# Fitting a nanobody to a charged helical surface

The target, a phosphohydrolase from Geosporobacter, offers a mostly helical site where acidic and basic side chains lie among aromatic and aliphatic ones. A binder has to cover the nonpolar patches while finding partners for the charged groups it takes out of water. Here the binder is a nanobody, altered one substitution at a time. All structures and outcomes below are computed predictions, and none has been checked by experiment.

Target sequence: MSIPSRKAALEMLLEAGQRNPGPWVEHSLNVAKAAEAIAKAYTKLDAEKAYILGCLHDIGRREGKTKLRHIIDGYDYLMKKGCTECARICLTHSFLLKDVEEALAENDCTDAETAFIQDFITKINYDDYDHLIQLCDGLALPSSLCIIEKRLVQNAIKKGVNELSVHKWKKELELKTYFEEQIGQSIYRLLPEFADSIYQ

Starting nanobody: QVQLQESGGGLVQPGGSLRLSCAASGSTSSIYAMGWYRQAPGKQREQVATIGRFGTTDYADSVKGRFTISRDNAKNTVYLQMNSLKPEDTAVYYCNAGSKVDGRPKTESWGQGTQVTVSS

Here is the predicted structure of the unmutated complex.
């Protein structure tokens, strides 16, 4: 099976959070919530699948407070479970430009692991689910959902920028526009938490 | 395309140890995970331990702390170190490898099984 049931995905996330407690668990649930809401409005996508992919996208953080390697650890974990579509999302969700250098996190992968990641994202053709989780990862704070514009500024302040950052921001805003065109409204109208983020 | 050769089973007293080995051959570069499963008479086959291509491990609750899975990438071999064996561990142990080649469905390969018997 390429994706688990919703129940199984939530059990895997709960077990992972017991193994390594932290705000990443609630972040994952917020990504799942946003992805589900967009997929309900965009009939080409399966909302249950969108939820599950969001729920598990950061599952590699179960291995500890790792930096970039959480994407490879999540891939490894989910491939072992036979959840190959979820494993794909672990690798693709961070690389809107298909370039490992766009990540701001410290690269704690080996050279061989980095080459594997780069080869994987170079060869793969991103689909709407890859793009959906890429967008929703940018909409989720640890404890809430947030408009993308505020999240991009907060990330730049917290993590700094590199020479790919503006290209990545442009792509992220293009993804927002793409999904809004498909659903005929602002994604910010889909859940009240987006508007609420403005008042914080 | 992946062949698995198991070894290391046998008869052991409660509290004893055994080390299972599983050597993979053939299209080994396509292997994304290897592991051990077991089946006792009258029961369903269950996962015992798995190890991913990049070293993540997973264990059944019943064996945590007693069994250790490891991998020698140079030899394409996985090992299952089984310590503090109990009569409940008596089963046929099967090696499994999952493979994926781009553009093809994933596949699984199974060993023939090796008997582990823990005499009471």
């Amino acid at each position: 099976m390429s994706i688990p049931s919703r129940k199984a995905a939530l059990e895997m996330l709960l077990e992972a959070g017991q193994r390594n407690p932290g705000p990443w668990v609630e972040h994952s649930l917020n990504v799942a919530k946003a992805a589900e809401a967009i997929a309900k409005a965009y009939t080409k996508l399966d909302a249950e699948k969108a939820y599950i992919l969001g729920c598990l996208h950061d599952i590699g953080r179960r291995e500890g407070k790792t930096k970039l390697r959480h994407i490879i650890d999540g891939y490894d974990y989910l491939m072992k479970k036979g959840c190959t579509e979820c494993a794909r999302i672990c690798l693709t969700h961070s690389f809107l430009l298909k370039d490992v250098e766009e990540a701001l996190a410290e690269n704690d992968c080996t050279d061989a692991e980095t080459a594997f990641i780069q080869d994987f994202i170079t060869k793969i053709n991103y689909d709407d689910y890859d793009h959906l989780i890429q967008l929703c990862d940018g909409l989720a704070l640890p404890s809430s959902l947030c408009i993308i514009e505020k999240r991009l500024v907060q990330n730049a302040i917290k993590k700094g920028v590199n020479e790919l950052s503006v290209h990545k921001w442009k792509k992220e805003l293009e993804l927002k526009t793409y999904f809004e065109e498909q659903i005929g409204q602002s994604i910010y109208r889909l859940l009240p938490e987006f508007a609420d983020s403005i008042y914080q | 395309q992946v062949q698995l050769q198991e070894s290391g089973g046998g008869l052991v007293q409660p509290g004893g140890s055994l080390r299972l080995s599983c050597a993979a051959s053939g299209s080994t570069s396509s292997i994304y995970a290897m592991g051990w499963y077991r089946q006792a008479p009258g029961k369903q086959r269950e996962q015992v331990a798995t190890i991913g291509r990049f070293g993540t491990t997973d264990y059944a609750d019943s064996v945590k702390g007693r069994f250790t899975i490891s991998r020698d990438n140079a030899k394409n071999t996985v090992y299952l170190q089984m310590n503090s064996l109990k009569p409940e561990d008596t089963a046929v142990y099967y090696c499994n490898a999952g493979s994926k080649v781009d553009g093809r469905p994933k596949t699984e390969s199974w060993g023939q099984g090796t008997q582990v018997t823990v005499s009471s």

Residues are numbered sequentially along each chain, without an antibody numbering scheme. Each step is compared with the current lead, the best design so far, which at first is the starting nanobody.

## 1. D102G

Does D102G, in CDR3, improve predicted binding? No, it declines sharply, and no reliable pose emerges. The aspartate only grazes target K123, so the contacts do not explain so large a loss. Glycine may make the loop too flexible. D102 stays.

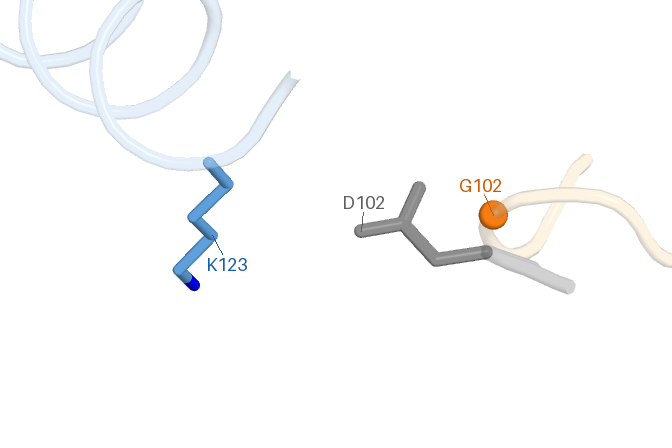
D102G beside target K123, with the old side chain in gray, the new one in orange and the target in blue. Throughout, dashed lines are the polar contacts of just the one model drawn; the description keeps to bonds found in a majority of the models.

## 2. A33E

Is A33E, in CDR1, harmful or helpful to the modelled complex? Very harmful: the nanobody no longer has a convincing placement. Alanine packs against target K80. Glutamate might seem a natural partner for that lysine, but it probably needs more room than a methyl group leaves. A33 stays.

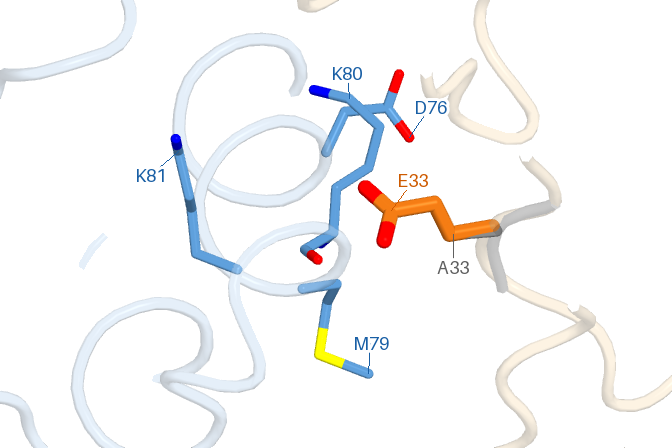
A33E laid onto the earlier pose, near target D76, M79, K80 and K81.

## 3. T56N

Does T56N, in CDR2, disrupt the predicted association? Yes, severely, leaving no dependable pose. Threonine packs on target E63, D73 and D76 and hydrogen-bonds to target D76 and K80. Asparagine is also polar, but its longer, flat amide probably cannot reproduce the geometry of the hydroxyl. T56 is retained.

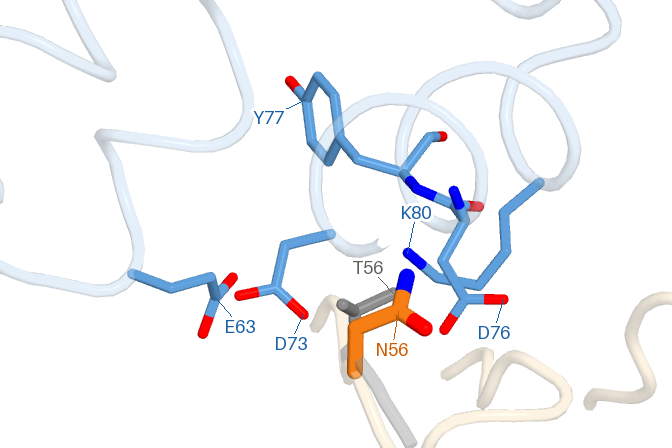
T56N laid onto the earlier pose, among target E63, D73, D76, Y77 and K80.

## 4. F54E

Is the F54E variant expected to be a poorer binder than the current lead? Yes, far poorer, with no credible pose. This CDR2 phenylalanine packs on target I72, Y75, D76, E113 and F116, while its backbone hydrogen-bonds to target D76. Glutamate removes the ring and brings negative charge toward two acids, and both effects plausibly hurt. F54 stays.

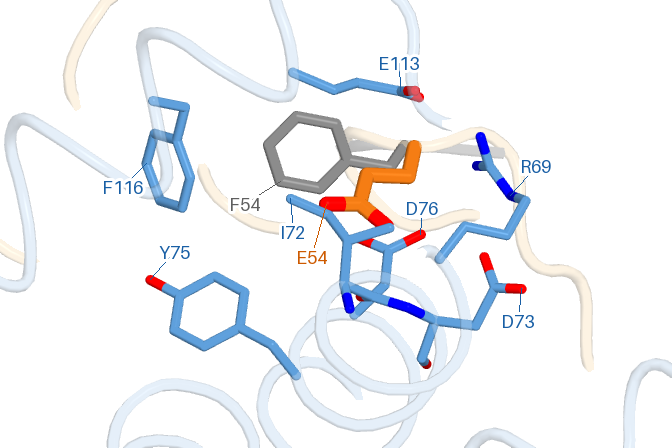
F54E laid onto the earlier pose, with target I72, Y75, D76, E113 and F116 around it.

## 5. D58E

Does D58E, in CDR2, enhance predicted affinity? No, it is greatly diminished, and the pose becomes uncertain. Aspartate forms a salt bridge with target K81. Glutamate keeps the charge and adds a methylene, which suggests that the carboxylate's exact reach matters. D58 is retained.

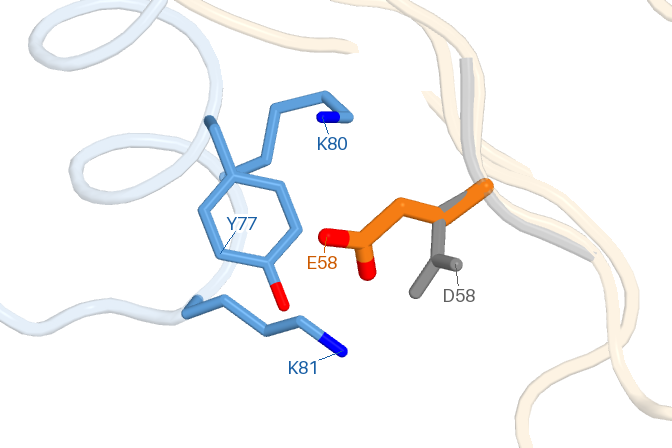
D58E laid onto the earlier pose, near target Y77, K80 and K81.

## 6. G52K

Which is predicted to bind more strongly, G52K or the current lead? The lead, by a wide margin, and the variant finds no reliable pose. This CDR2 glycine lies close to target D76 and K80, touching them only lightly. A long lysine probably crowds the gap between the loop and the helix. G52 stays.

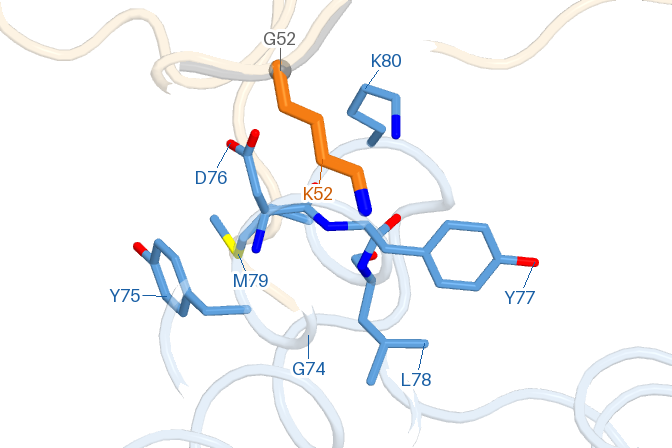
G52K laid onto the earlier pose, against the target stretch from G74 to K80.

## 7. K100L

Compared with the current lead, does K100L in CDR3 improve modelled binding? Yes, it does. Lysine only brushes target M79. Leucine lightly touches both target Y75 and M79, and binder P105 now packs on target T84. An uncharged side chain may suit these largely nonpolar neighbours and help the loop settle. K100L is carried forward.

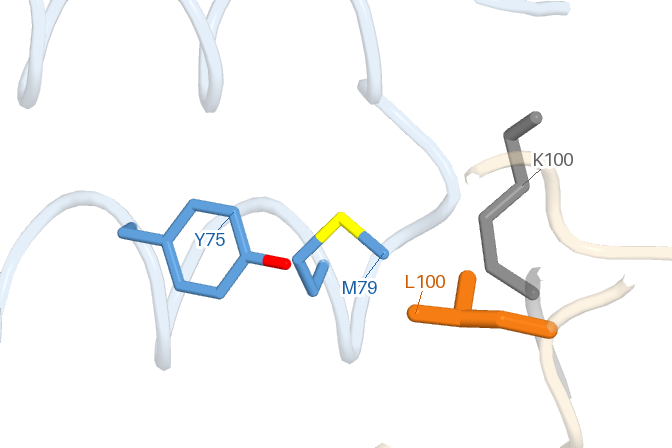
K100L near target Y75 and M79.

## 8. R53K

Is R53K, in CDR2, expected to help or harm the complex? It does great harm, and no trustworthy pose remains. Arginine packs on target F116, and its backbone hydrogen-bonds to target D76. Lysine keeps the charge but lacks the flat guanidinium group, so the shape presented to that aromatic ring may be what matters. R53 stays.

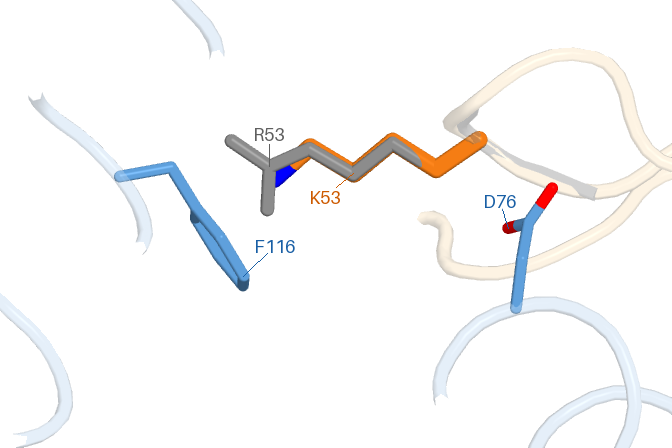
R53K laid onto the earlier pose, near target D76 and F116.

## 9. D58M

Does D58M disrupt the modelled association? Yes, badly, with no convincing pose. In the current lead, this CDR2 aspartate forms salt bridges with target R62 and K80 and packs on target Y77 and K80. Methionine could offer packing, but it cannot pair with either positive charge. D58 remains.

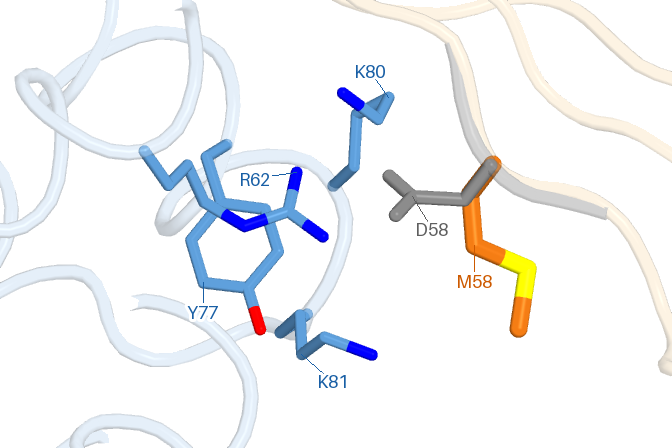
D58M laid onto the earlier pose, among target R62, Y77, K80 and K81.

## 10. D58S

Is D58S predicted to be a poorer binder than the current lead? Yes, much poorer, again without a reliable pose. Serine is small and polar, but its hydroxyl cannot make the salt bridges to target R62 and K80. Together with glutamate and methionine, it suggests that this position needs both negative charge and aspartate's length. D58 is kept.

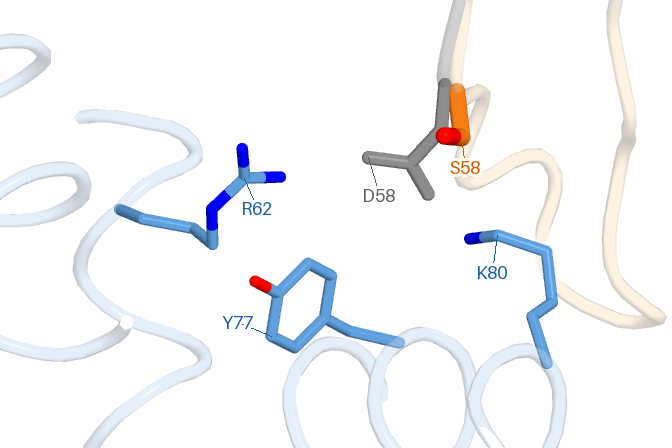
D58S laid onto the earlier pose, near target R62, Y77 and K80.

## 11. T56S

Does T56S show enhanced affinity in the prediction? No, it is diminished. Serine keeps the side-chain hydrogen bonds to target D76 and K80, but loses the packing on target E63 and D73 and a backbone hydrogen bond to target K80. Binder F54 also loses a backbone hydrogen bond to target R69, and binder D58 stops packing on target Y77. Threonine's methyl group seems to fill space and steady CDR2, so T56 stays.

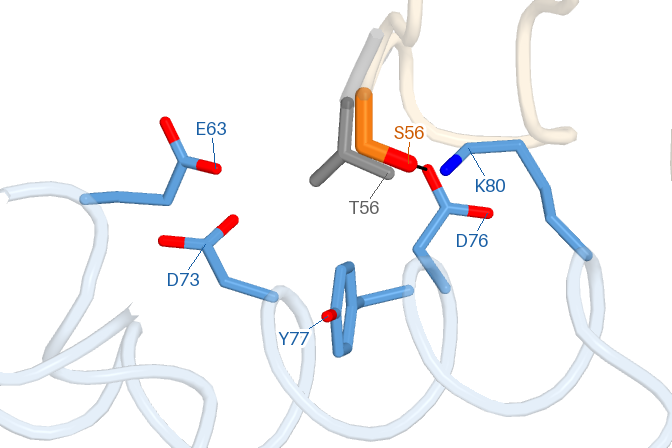
T56S among target E63, D73, D76, Y77 and K80.

## 12. R104L

Set R104L, in CDR3, against the current lead: which is expected to bind more strongly? The variant appears stronger. Neither arginine nor leucine makes a lasting contact with the target here, so the contacts leave the gain unexplained. An indirect effect on loop shape or overall charge is possible. R104L joins K100L in the lead.

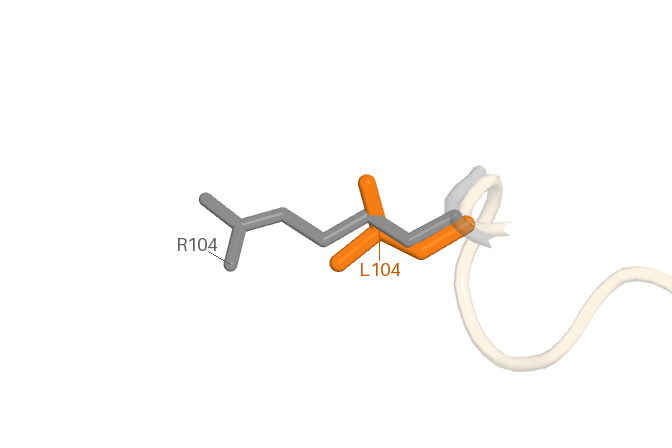
R104L, with no target residue close enough to be drawn.

## 13. G55N

Does G55N, in CDR2, improve predicted binding over the current lead? No, the two are on a par. Both residues hydrogen-bond to target D76 through the backbone, and the new side chain adds no contact. Asparagine often tolerates backbone angles typical of glycine, which may explain the even exchange. The lead keeps G55.

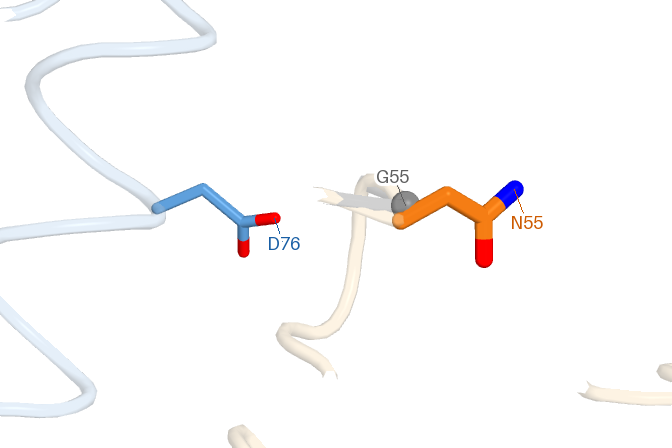
G55N beside target D76.

## 14. G52Q

Is G52Q harmful or helpful to the computed complex? Harmful. Where glycine made only glancing contact, glutamine hydrogen-bonds to target D76 and the backbone of target D76 and K80, and packs on target M79 and K80. The pose shifts, adding contacts elsewhere, including binder S29 with target K123 and binder L100 with target F120.

However, binder R53 and F54 lose their backbone hydrogen bonds to target D76, and F54 stops packing on it. The new contacts apparently do not repay that loss. G52 stays.

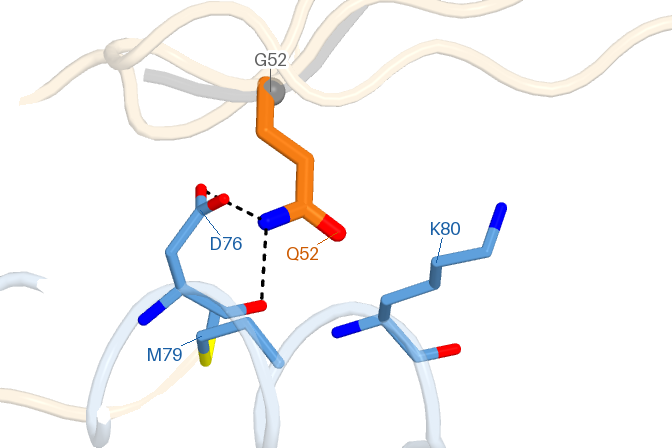
G52Q near target D76, M79 and K80, with the old binder laid onto the new pose.

## 15. G52H

Does G52H disrupt the predicted association? Yes, severely. Histidine packs on target K80 and the pose shifts, bringing binder L100 onto target F120 and giving binder D102 a backbone hydrogen bond to target R88. Binder R53 and F54 again lose their backbone hydrogen bonds to target D76. All three replacements tried here suggest too little room for a sizeable side chain, and G52 remains.

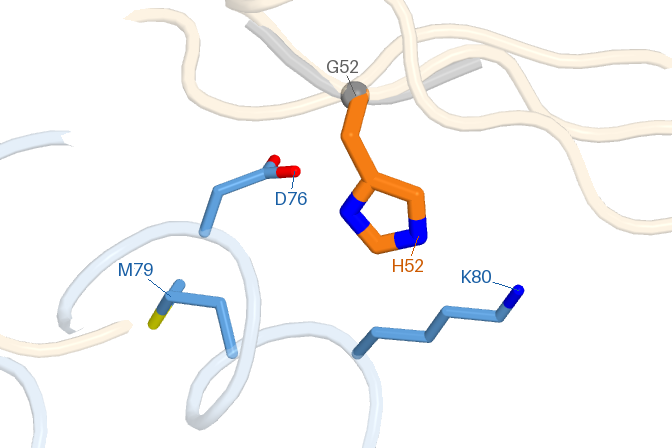
G52H near target D76, M79 and K80, with the old binder laid onto the new pose.

## 16. K106I

Is K106I, in CDR3, modelled as a poorer binder than the current lead? No, it is a better one. Lysine has no persistent target contact, whereas isoleucine packs on target T84, and binder P105 gives up its contact there. The branched hydrocarbon may cover that threonine better than proline does. K106I is carried forward.

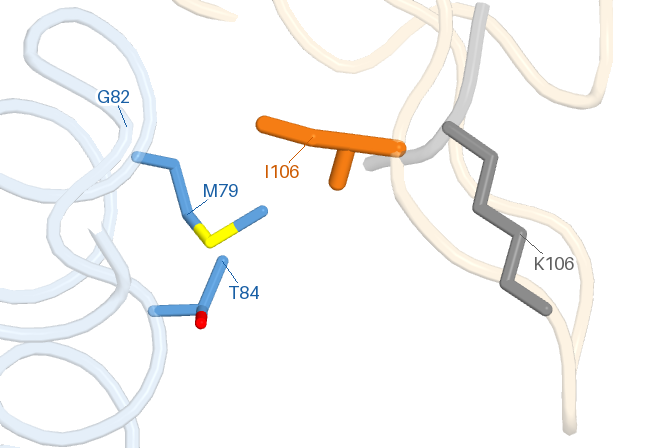
K106I near target M79, G82 and T84.

## 17. T50D

Does T50D, in CDR2, enhance computed affinity? No, it is comparable. Threonine hardly reaches target K80, while aspartate packs on it and forms a salt bridge. Binder D58 also gains a salt bridge with target R19. The cost of taking another charge out of water may cancel these gains. The lead keeps T50.

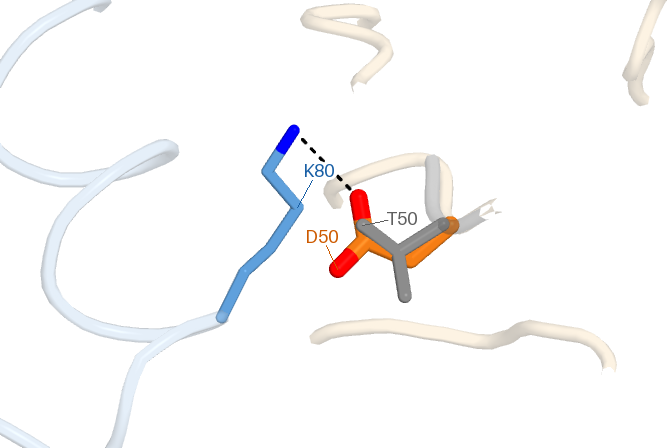
T50D beside target K80.

## 18. T56S

With the changes to CDR3 in place, which is predicted to bind more strongly, T56S or the current lead? The lead is stronger. Serine again keeps its side-chain hydrogen bonds but gives up packing on target E63 and D73 and the backbone hydrogen bond to target K80. This time binder D58 loses its salt bridge with target R62. The methyl group seems to matter in both backgrounds, and T56 stays.

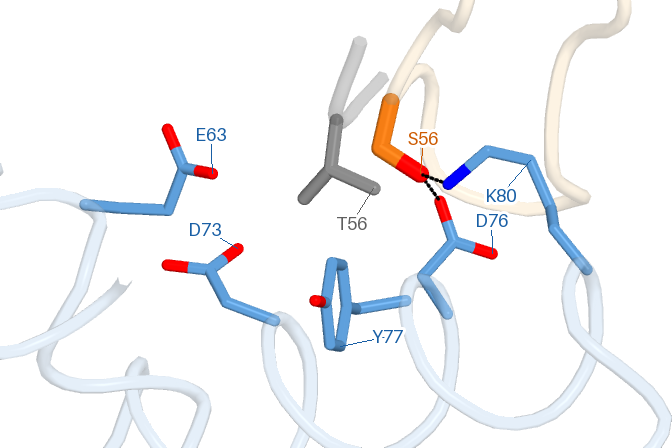
T56S among target E63, D73, D76, Y77 and K80.

## What this target wants from a binder

The best design overall is K100L/R104L/K106I. It is predicted to bind far better than the starting nanobody, with a confidently modelled interface.

Final nanobody: QVQLQESGGGLVQPGGSLRLSCAASGSTSSIYAMGWYRQAPGKQREQVATIGRFGTTDYADSVKGRFTISRDNAKNTVYLQMNSLKPEDTAVYYCNAGSLVDGLPITESWGQGTQVTVSS

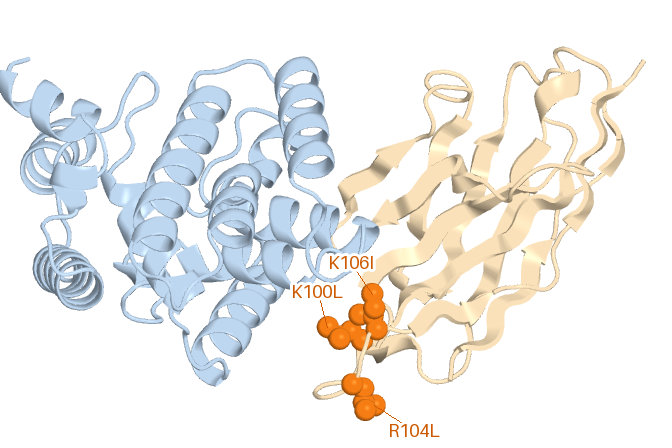
The whole final complex, with the target in pale blue, the binder in pale orange and the side chains that differ from the start as orange spheres.

The predictions favor an interface carried by CDR2, with the backbone of binder residues 53 to 56 hydrogen-bonding to target D76. Binder position 54 suits an aromatic ring against target I72, Y75 and F116, and position 53 prefers arginine beside target F116. Position 56 does best with threonine, whose hydroxyl reaches target D76 and K80 while its methyl appears to aid packing. Position 58 calls for aspartate, paired with target R62 and K80. Position 55 accepts glycine or asparagine.

Around this core, the predictions favor small residues at binder positions 33 and 52, near target K80, with binder Y32 resting on target M79. In CDR3 they favor aliphatic side chains over the original basic ones: L100 near target Y75 and M79, I106 on target T84, and L104 for reasons the contacts do not reveal.

They argue against bulk at binder position 52, glutamate at 33 or 54, glycine at 102, and even conservative replacements at 53, 56 and 58. An added salt bridge or hydrogen bond does not by itself improve predicted binding, and the variants that pull the CDR2 backbone off target D76 fare worse despite their new contacts.